What a minibinder needs against a phage tail terminator-like protein

The target is a phage tail terminator-like protein from Sneathiella.

Target sequence: MSYRRIRAALDQSLQDFSGPEIVFPSTAYKPAHGQDYIEVDFNPGTAKSVFLGPSVDREYRGELLLSIRARTVYAAIEIADQLRAHFAPGTVLAFEGLKVTVENSRLGKNRGGVKFVALPLSVNWRSYF

Starting binder: SKFKKAKKLLRILLLKFKAKYGDKLSGKGQKKLAMNINIVDSIEAGDVDRLIVAVRAVKKFFKDNGMTKKVKKDKELNKIWKAVKKLAKELKAS

Backbone model:
Amino acid sequence: MSYRRIRAALDQSLQDFSGPEIVFPSTAYKPAHGQDYIEVDFNPGTAKSVFLGPSVDREYRGELLLSIRARTVYAAIEIADQLRAHFAPGTVLAFEGLKVTVENSRLGKNRGGVKFVALPLSVNWRSYF
Amino acid sequence: SKFKKAKKLLRILLLKFKAKYGDKLSGKGQKKLAMNINIVDSIEAGDVDRLIVAVRAVKKFFKDNGMTKKVKKDKELNKIWKAVKKLAKELKAS
Repeated sequence: MSYRRIRAALDQSLQDFSGPEIVFPSTAYKPAHGQDYIEVDFNPGTAKSVFLGPSVDREYRGELLLSIRARTVYAAIEIADQLRAHFAPGTVLAFEGLKVTVENSRLGKNRGGVKFVALPLSVNWRSYF
Repeated sequence: SKFKKAKKLLRILLLKFKAKYGDKLSGKGQKKLAMNINIVDSIEAGDVDRLIVAVRAVKKFFKDNGMTKKVKKDKELNKIWKAVKKLAKELKAS
């Protein structure tokens, strides 16, 4: 149940992002050809027991994978900078009493072609519940 | 199921809104409308939490684009929007 709340918190934050269009993978929708956009994948990780006092919460970690699709590498890097600012380390996202904390982000290698890049940005998050 | 009905009605609301008022939005507003439709289509069966987020996002979208009153005054859109909000409230309470 709480993975759904984590995903919901991330969705809520993505809707507030002021940059290029965000596209979720389970739709037939495709942005106009040549438009910059961001594809979203939710990759939950493992849970660990964390001793925090009289009650024991589990630590949940995972990745929000943001695949930046852009016409140039420079545009993709600019979008990555906007996303890293939006998901700055220590950012706390909340949904229905659940908190999700952004830990860090990592920019990966271009996975696209020369004329239309695909630059992956992994946003690592954690939550306790 | 209440979930399937709520998701379907939310999508219908957005498509009818796009047909009636899409051209009156700024370019940024049109992109946000497309994003909201995409989000609704992406919600997996039974994911009530994401449906609630989508309903809240649509409410915010109407506010941000100065469309709250126009939707309320449009008899067809208002009827659908009221039904969506009622179903989302019932689903949240379950």

Every structure and change in binding described here was predicted by computation, not measured.

Trial 1. K31R, in the binder's second helix, ranked about the same as the starting design and was not kept. The lysine had only grazed the target's Q35, and the arginine found no steady partner. Exchanging one long positive side chain for another seemed to matter little at this edge of the interface.

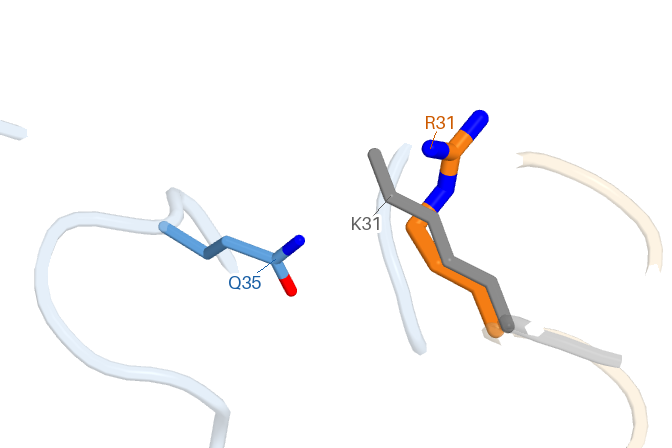
K31R near target Q35, with the old side chain in gray, the new one in orange and target residues in blue. Throughout, dashed lines are the polar contacts of just the one model drawn; the text goes by what most predictions agree on, which may be fewer bonds.

Trial 2. K32T + S42F ranked far worse, and the binder could no longer be placed reliably. In helix 2, K32 had hydrogen-bonded to the backbone of target Q15, while S42 sat against target F24. Threonine may have been too short for that bond, and phenylalanine too bulky for the serine's space, but either mutation could have caused the drop.

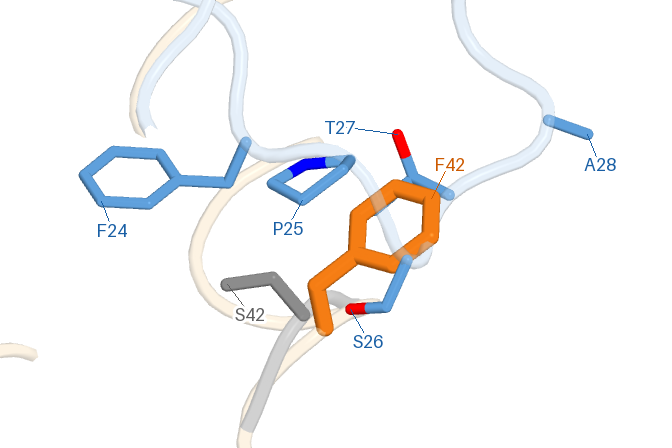
S42F laid onto the earlier design's pose, beside target F24, P25, S26, T27 and A28.

Trial 3. E44V + D49E + V53A was predicted to be damaging and left the binding position uncertain. The binder's loop residue E44 had formed a salt bridge with target R7. In helix 3, D49 had paired with target R4 and touched F95, while V53 nestled among target A8, D11, Q12 and F95. Alanine would fill less of that space, a plausible cost, though the other mutations may have contributed.

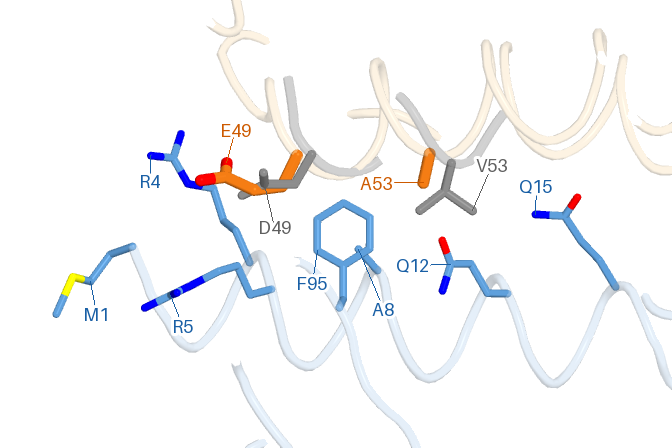
D49E and V53A with target R4, A8, Q12 and F95.

Trial 4. K32I + A54S + K60E ranked much lower than the starting design, with no dependable model of the complex. In helix 3, A54 and K60 had only brushed target Q15 and D16, respectively. Isoleucine cannot make the lysine's side-chain hydrogen bond to the Q15 backbone, and a glutamate at 60 might repel D16. The trial could not separate these explanations.

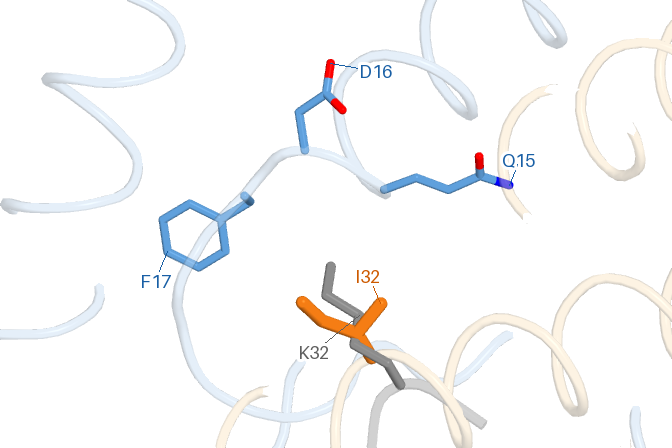
K32I beside target Q15, D16 and F17.

Trial 5. N38F + I52M was predicted to be severely damaging, and no clear binding arrangement emerged. N38, in helix 2, had lain against target V23, F24 and Y29 and hydrogen-bonded to the F24 backbone. I52, in helix 3, had made only slight contact with target F95. Losing the asparagine's amide seemed the likelier problem, although it was not tested alone here.

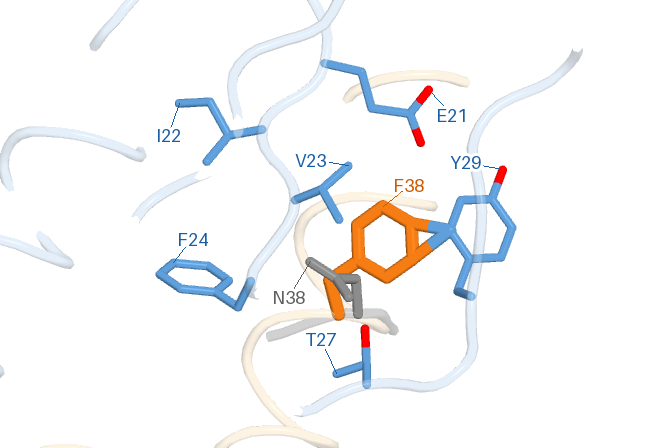
N38F with target E21, I22, V23, F24 and Y29.

Trial 6. I39E + D49E + V53D ranked far lower, without a trustworthy placement on the target. I39, in helix 2, had rested on target Q15 and F24, and V53 had sat between the target's helix and its strand residue F95. Both hydrophobic side chains became acids close to target D11. Burying charge there would probably be costly, though the lengthened side chain at 49 may also have played a part.

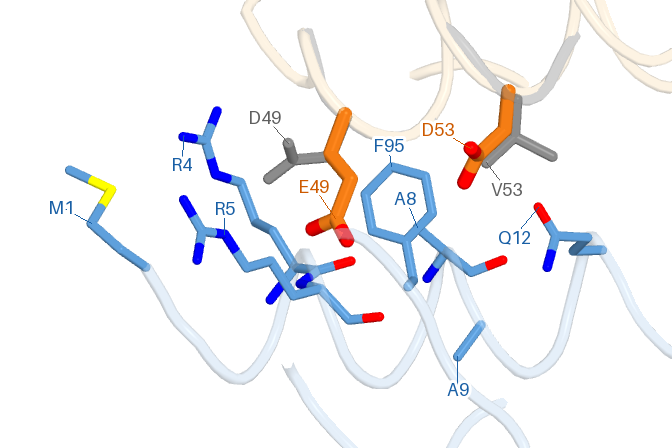
V53D and D49E laid onto the earlier design's pose, near target R4, A8, Q12 and F95.

Trial 7. K31R + M35Q + K92P ranked better and became the best design so far. In helix 2, M35 had leaned on target Q15 and I22; the glutamine kept the I22 contact and added a hydrogen bond to its backbone. R31 only skimmed target E21 and Q35. Near the binder's end, proline gave up K92's salt bridge with target E96, while the backbone of binder S94 gained a hydrogen bond to target R5. Since K31R alone had been neutral, the benefit probably came from position 35, position 92 or both.

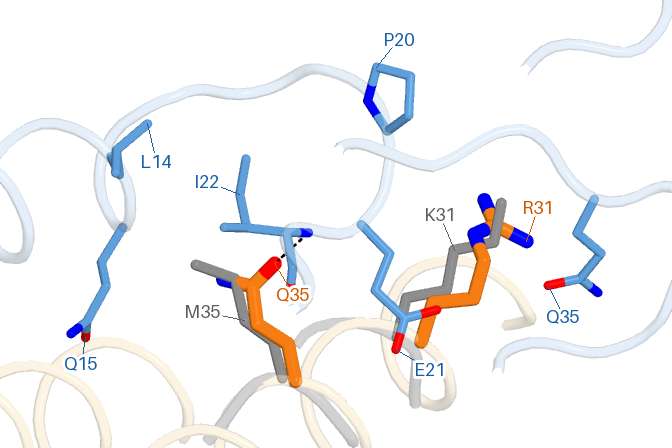
M35Q and K31R with target Q15, E21, I22 and Q35.

Trial 8. A34K + Q35M was predicted to be tolerated, ranking level with the best design so far, and was not adopted. The lysine, in helix 2, kept alanine's contact with target Y29 and added a hydrogen bond to it. Methionine lost the bond to the target's I22 backbone but lay against Q15, I22 and F24. Elsewhere, binder D41 met target A28, and binder E44 lost its salt bridge with R7. Gains and losses may have cancelled.

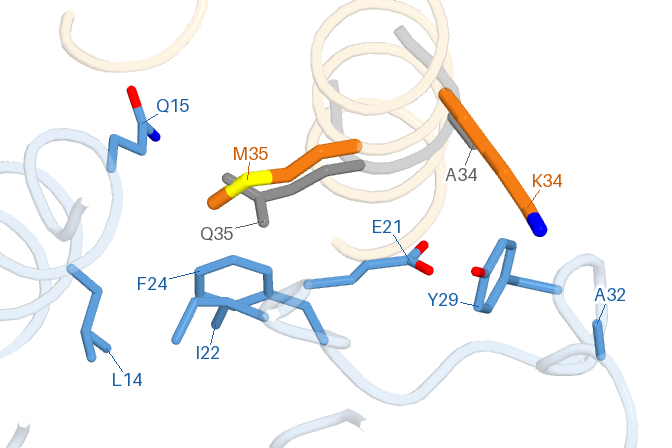
Q35M and A34K with target Q15, I22, F24 and Y29.

Trial 9. E44Q left the ranking essentially unchanged and was not kept. Removing the charge from this loop residue ended its salt bridge with target R7, and the glutamine found no lasting contact in its place. The bridge therefore appeared dispensable, as exposed ion pairs often are when water competes for both partners.

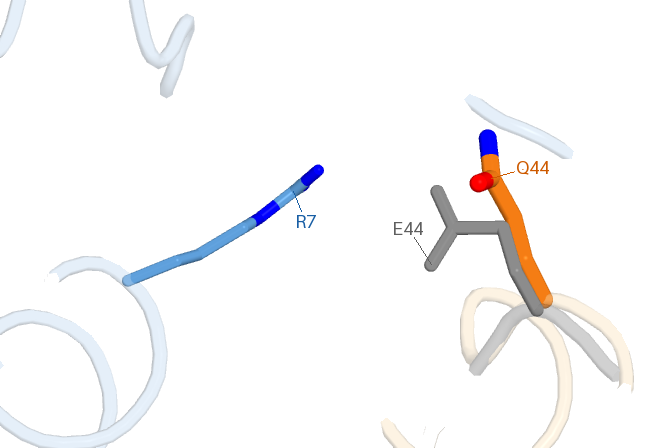
E44Q beside target R7.

Trial 10. K28Q + A34S, both in helix 2, was predicted to be advantageous and gave the next best design so far. K28 had had no steady partner, and the glutamine merely approached target S18. Serine sat against target Y29 much as alanine had, now with a hydroxyl near the target's loop. These small contact changes did not clearly explain the gain.

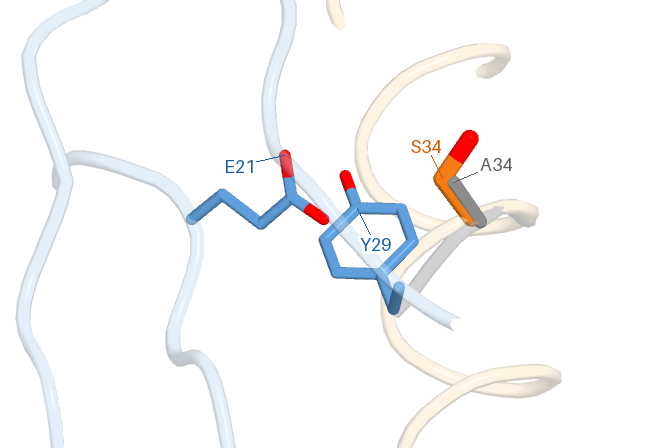
A34S with target E21 and Y29.

Trial 11. I39F ranked far higher and was carried forward. Isoleucine had contacted target Q15 and F24, whereas phenylalanine lay against D11 and F24. Its neighbours changed too: binder Q35 gained a hydrogen bond to target Q15, and binder N38 gained bonds to target E21 and the I22 backbone while losing touch with V23. As the only mutation, I39F accounted for the gain. The larger ring probably filled the space between the target's helix and loop better, settling the nearby polar groups into place.

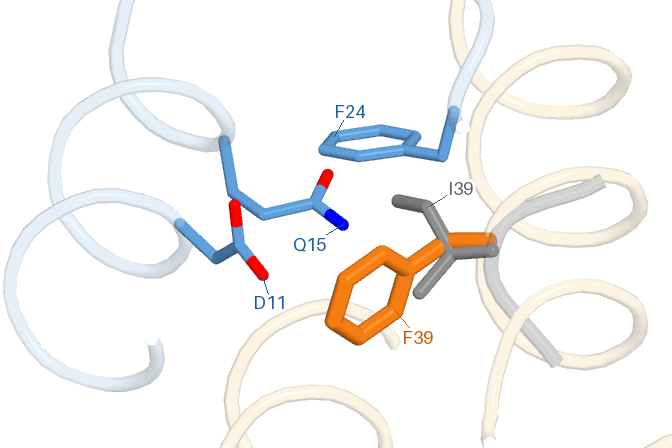
I39F with target D11, Q15 and F24.

Trial 12. N38R ranked worse than the best design so far. The asparagine had hydrogen-bonded to target E21 and to the backbone at I22 and F24. Arginine formed a salt bridge with E21 and stayed against Y29, but lost the backbone bonds. Binder S34 also lost a hydrogen bond it had by then formed with Y29, and binder S42 lost contact with F24. The new charge pair apparently could not replace a well-fitted amide.

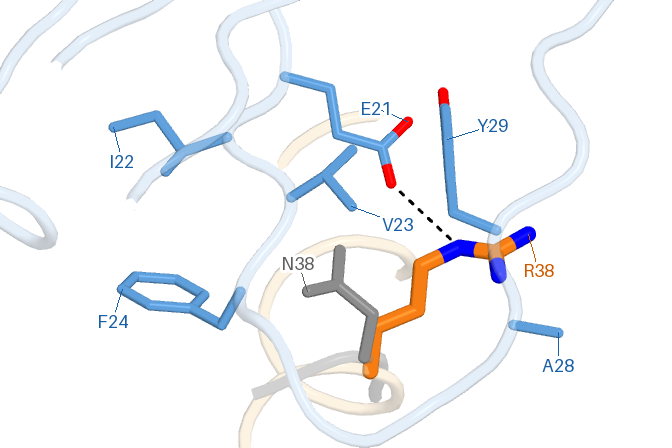
N38R with target E21, I22, F24 and Y29.

Trial 13. Q35M + A57V was predicted to be damaging. Methionine still touched target Q15 and I22 but could not keep the glutamine's hydrogen bonds to them. Valine, in helix 3, met Q15 as alanine had. Binder D49 and R50 gained contacts along the target's helix, yet binder S34 and N38 lost their bonds to E21, and N38 its bond to the I22 backbone. Q35M had been tolerated alongside A34K, so either the glutamine mattered more in this developed network or the bulkier valine shifted the fit.

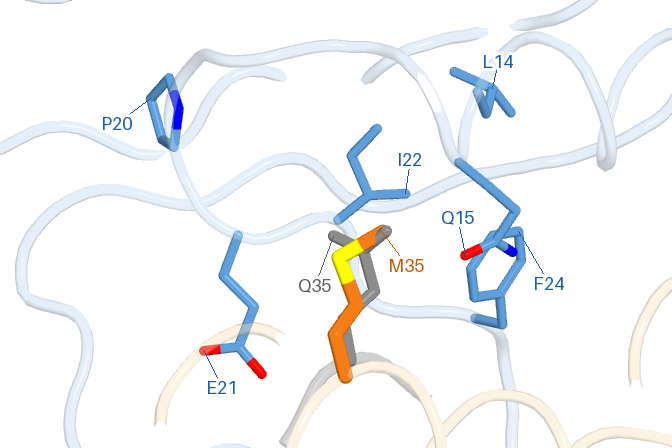
Q35M with target Q15, E21, I22 and F24.

Trial 14. With N38Q the ranking held steady, and the asparagine was retained. Despite its extra length, glutamine preserved the hydrogen bonds to target E21 and the I22 and F24 backbone, along with the Y29 contact. The backbone of binder Q35 also picked up a bond to E21. Together with the arginine and phenylalanine results, this suggested that the amide mattered more than its exact reach.

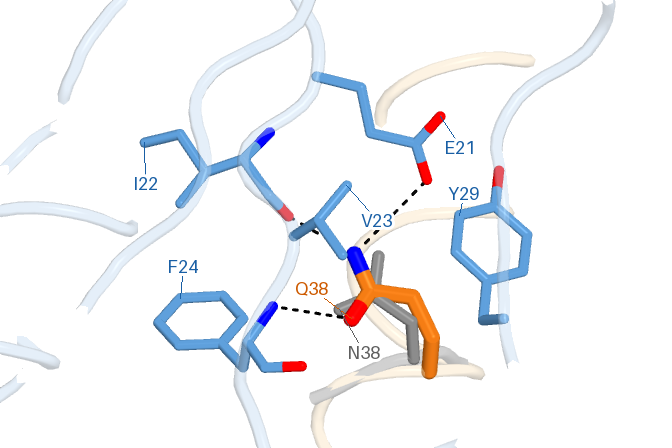
N38Q with target E21, I22, F24 and Y29.

Trial 15. R50F, in helix 3, ranked lower. The arginine had lain against target R7, despite their like charges, and formed a salt bridge with target D11. Phenylalanine contacted R4, R7 and A8 but could not pair with D11, and binder E44 lost its bridge to R7. Since that bridge had seemed dispensable, losing the D11 pairing was the likelier cost.

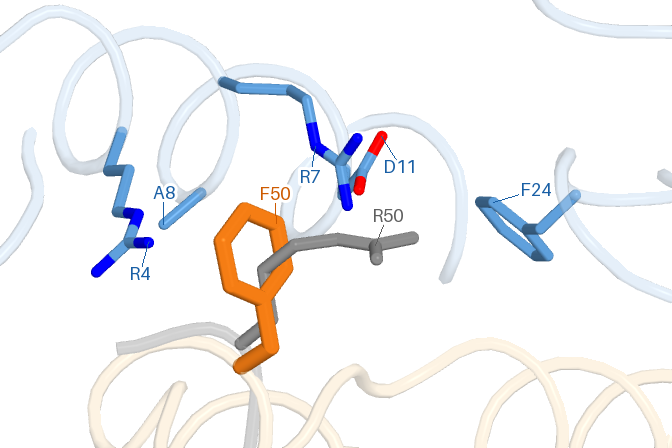
R50F with target R4, R7, A8 and D11.

Trial 16. For S34A + V53F + K60E the prediction was heavily damaging, and the binder's position became uncertain. Alanine removed the hydroxyl that had bonded to target E21 and Y29. Phenylalanine may have overfilled the valine's space among target A8, D11, Q12 and F95, and glutamate again put a negative charge near target D16. No one mutation could be blamed.

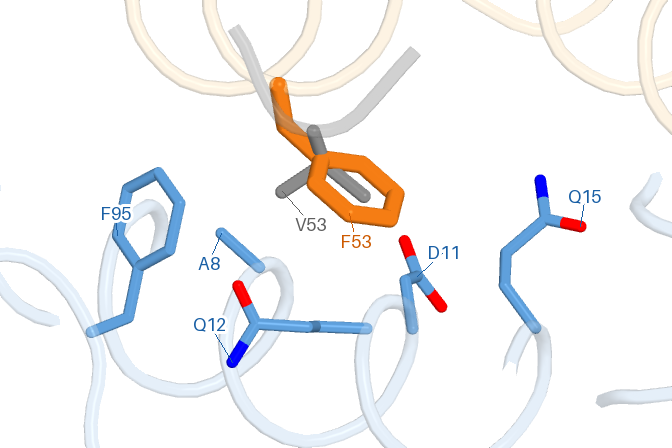
V53F with target A8, D11, Q12 and F95.

Trial 17. R31Y + Q35E + D47K ranked far worse and yielded no reliable complex. R31 had only lightly touched target G19 and E21, as the loop residue D47 had target R4 and R7. Glutamate at 35 could not donate a hydrogen bond to the target's I22 backbone and brought negative charge near E21, while lysine at 47 might have been repelled by the arginines. The tyrosine's share was unclear.

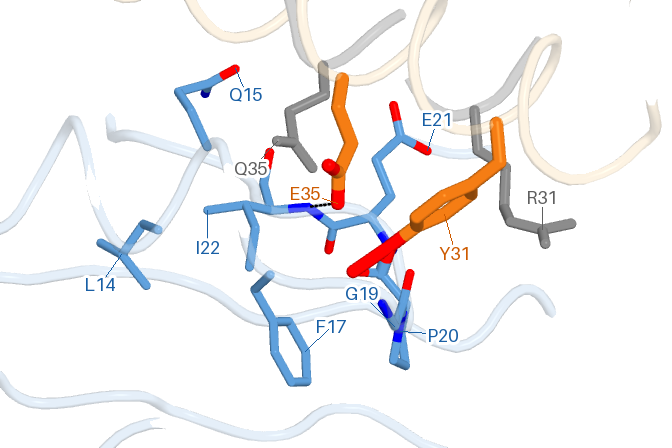
Q35E and R31Y with target Q15, G19, E21 and I22.

The best design overall came from trial 11 and carried K28Q + K31R + A34S + M35Q + I39F + K92P. It ranked far better than the start, with a confidently predicted interface.

Final binder: SKFKKAKKLLRILLLKFKAKYGDKLSGQGQRKLSQNINFVDSIEAGDVDRLIVAVRAVKKFFKDNGMTKKVKKDKELNKIWKAVKKLAKELPAS

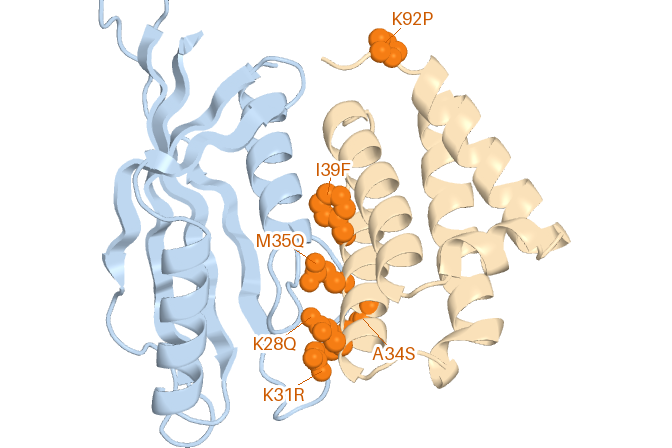
The final complex, with the target in pale blue, the binder in pale orange and side chains that differ from the start as orange spheres.

Against this target, the predictions favor a binder whose second helix combines an aromatic anchor with polar neighbours. Phenylalanine at 39, against target D11 and F24, has the clearest support. Beside it, they favor an amide at 38, asparagine or glutamine, to bond with target E21 and the loop backbone. Glutamine at 35 and serine at 34 extend that network to target Q15 and Y29, and lysine at 32 reaches the target backbone at Q15 and F17, though these were only changed in combinations.

On the third helix, the predictions favor arginine at 50 to pair with target D11. They also lean toward valine at 53 beside target A8 and F95: smaller, larger and charged replacements all ranked lower, albeit with other mutations present. The charge at 44 and the choice of lysine or arginine at 31 appear to matter little. The changes to avoid are arginine at 38, phenylalanine at 50 and, less certainly, bulky rings at 38, 42 or 53 and acids at 35, 39, 53 or 60.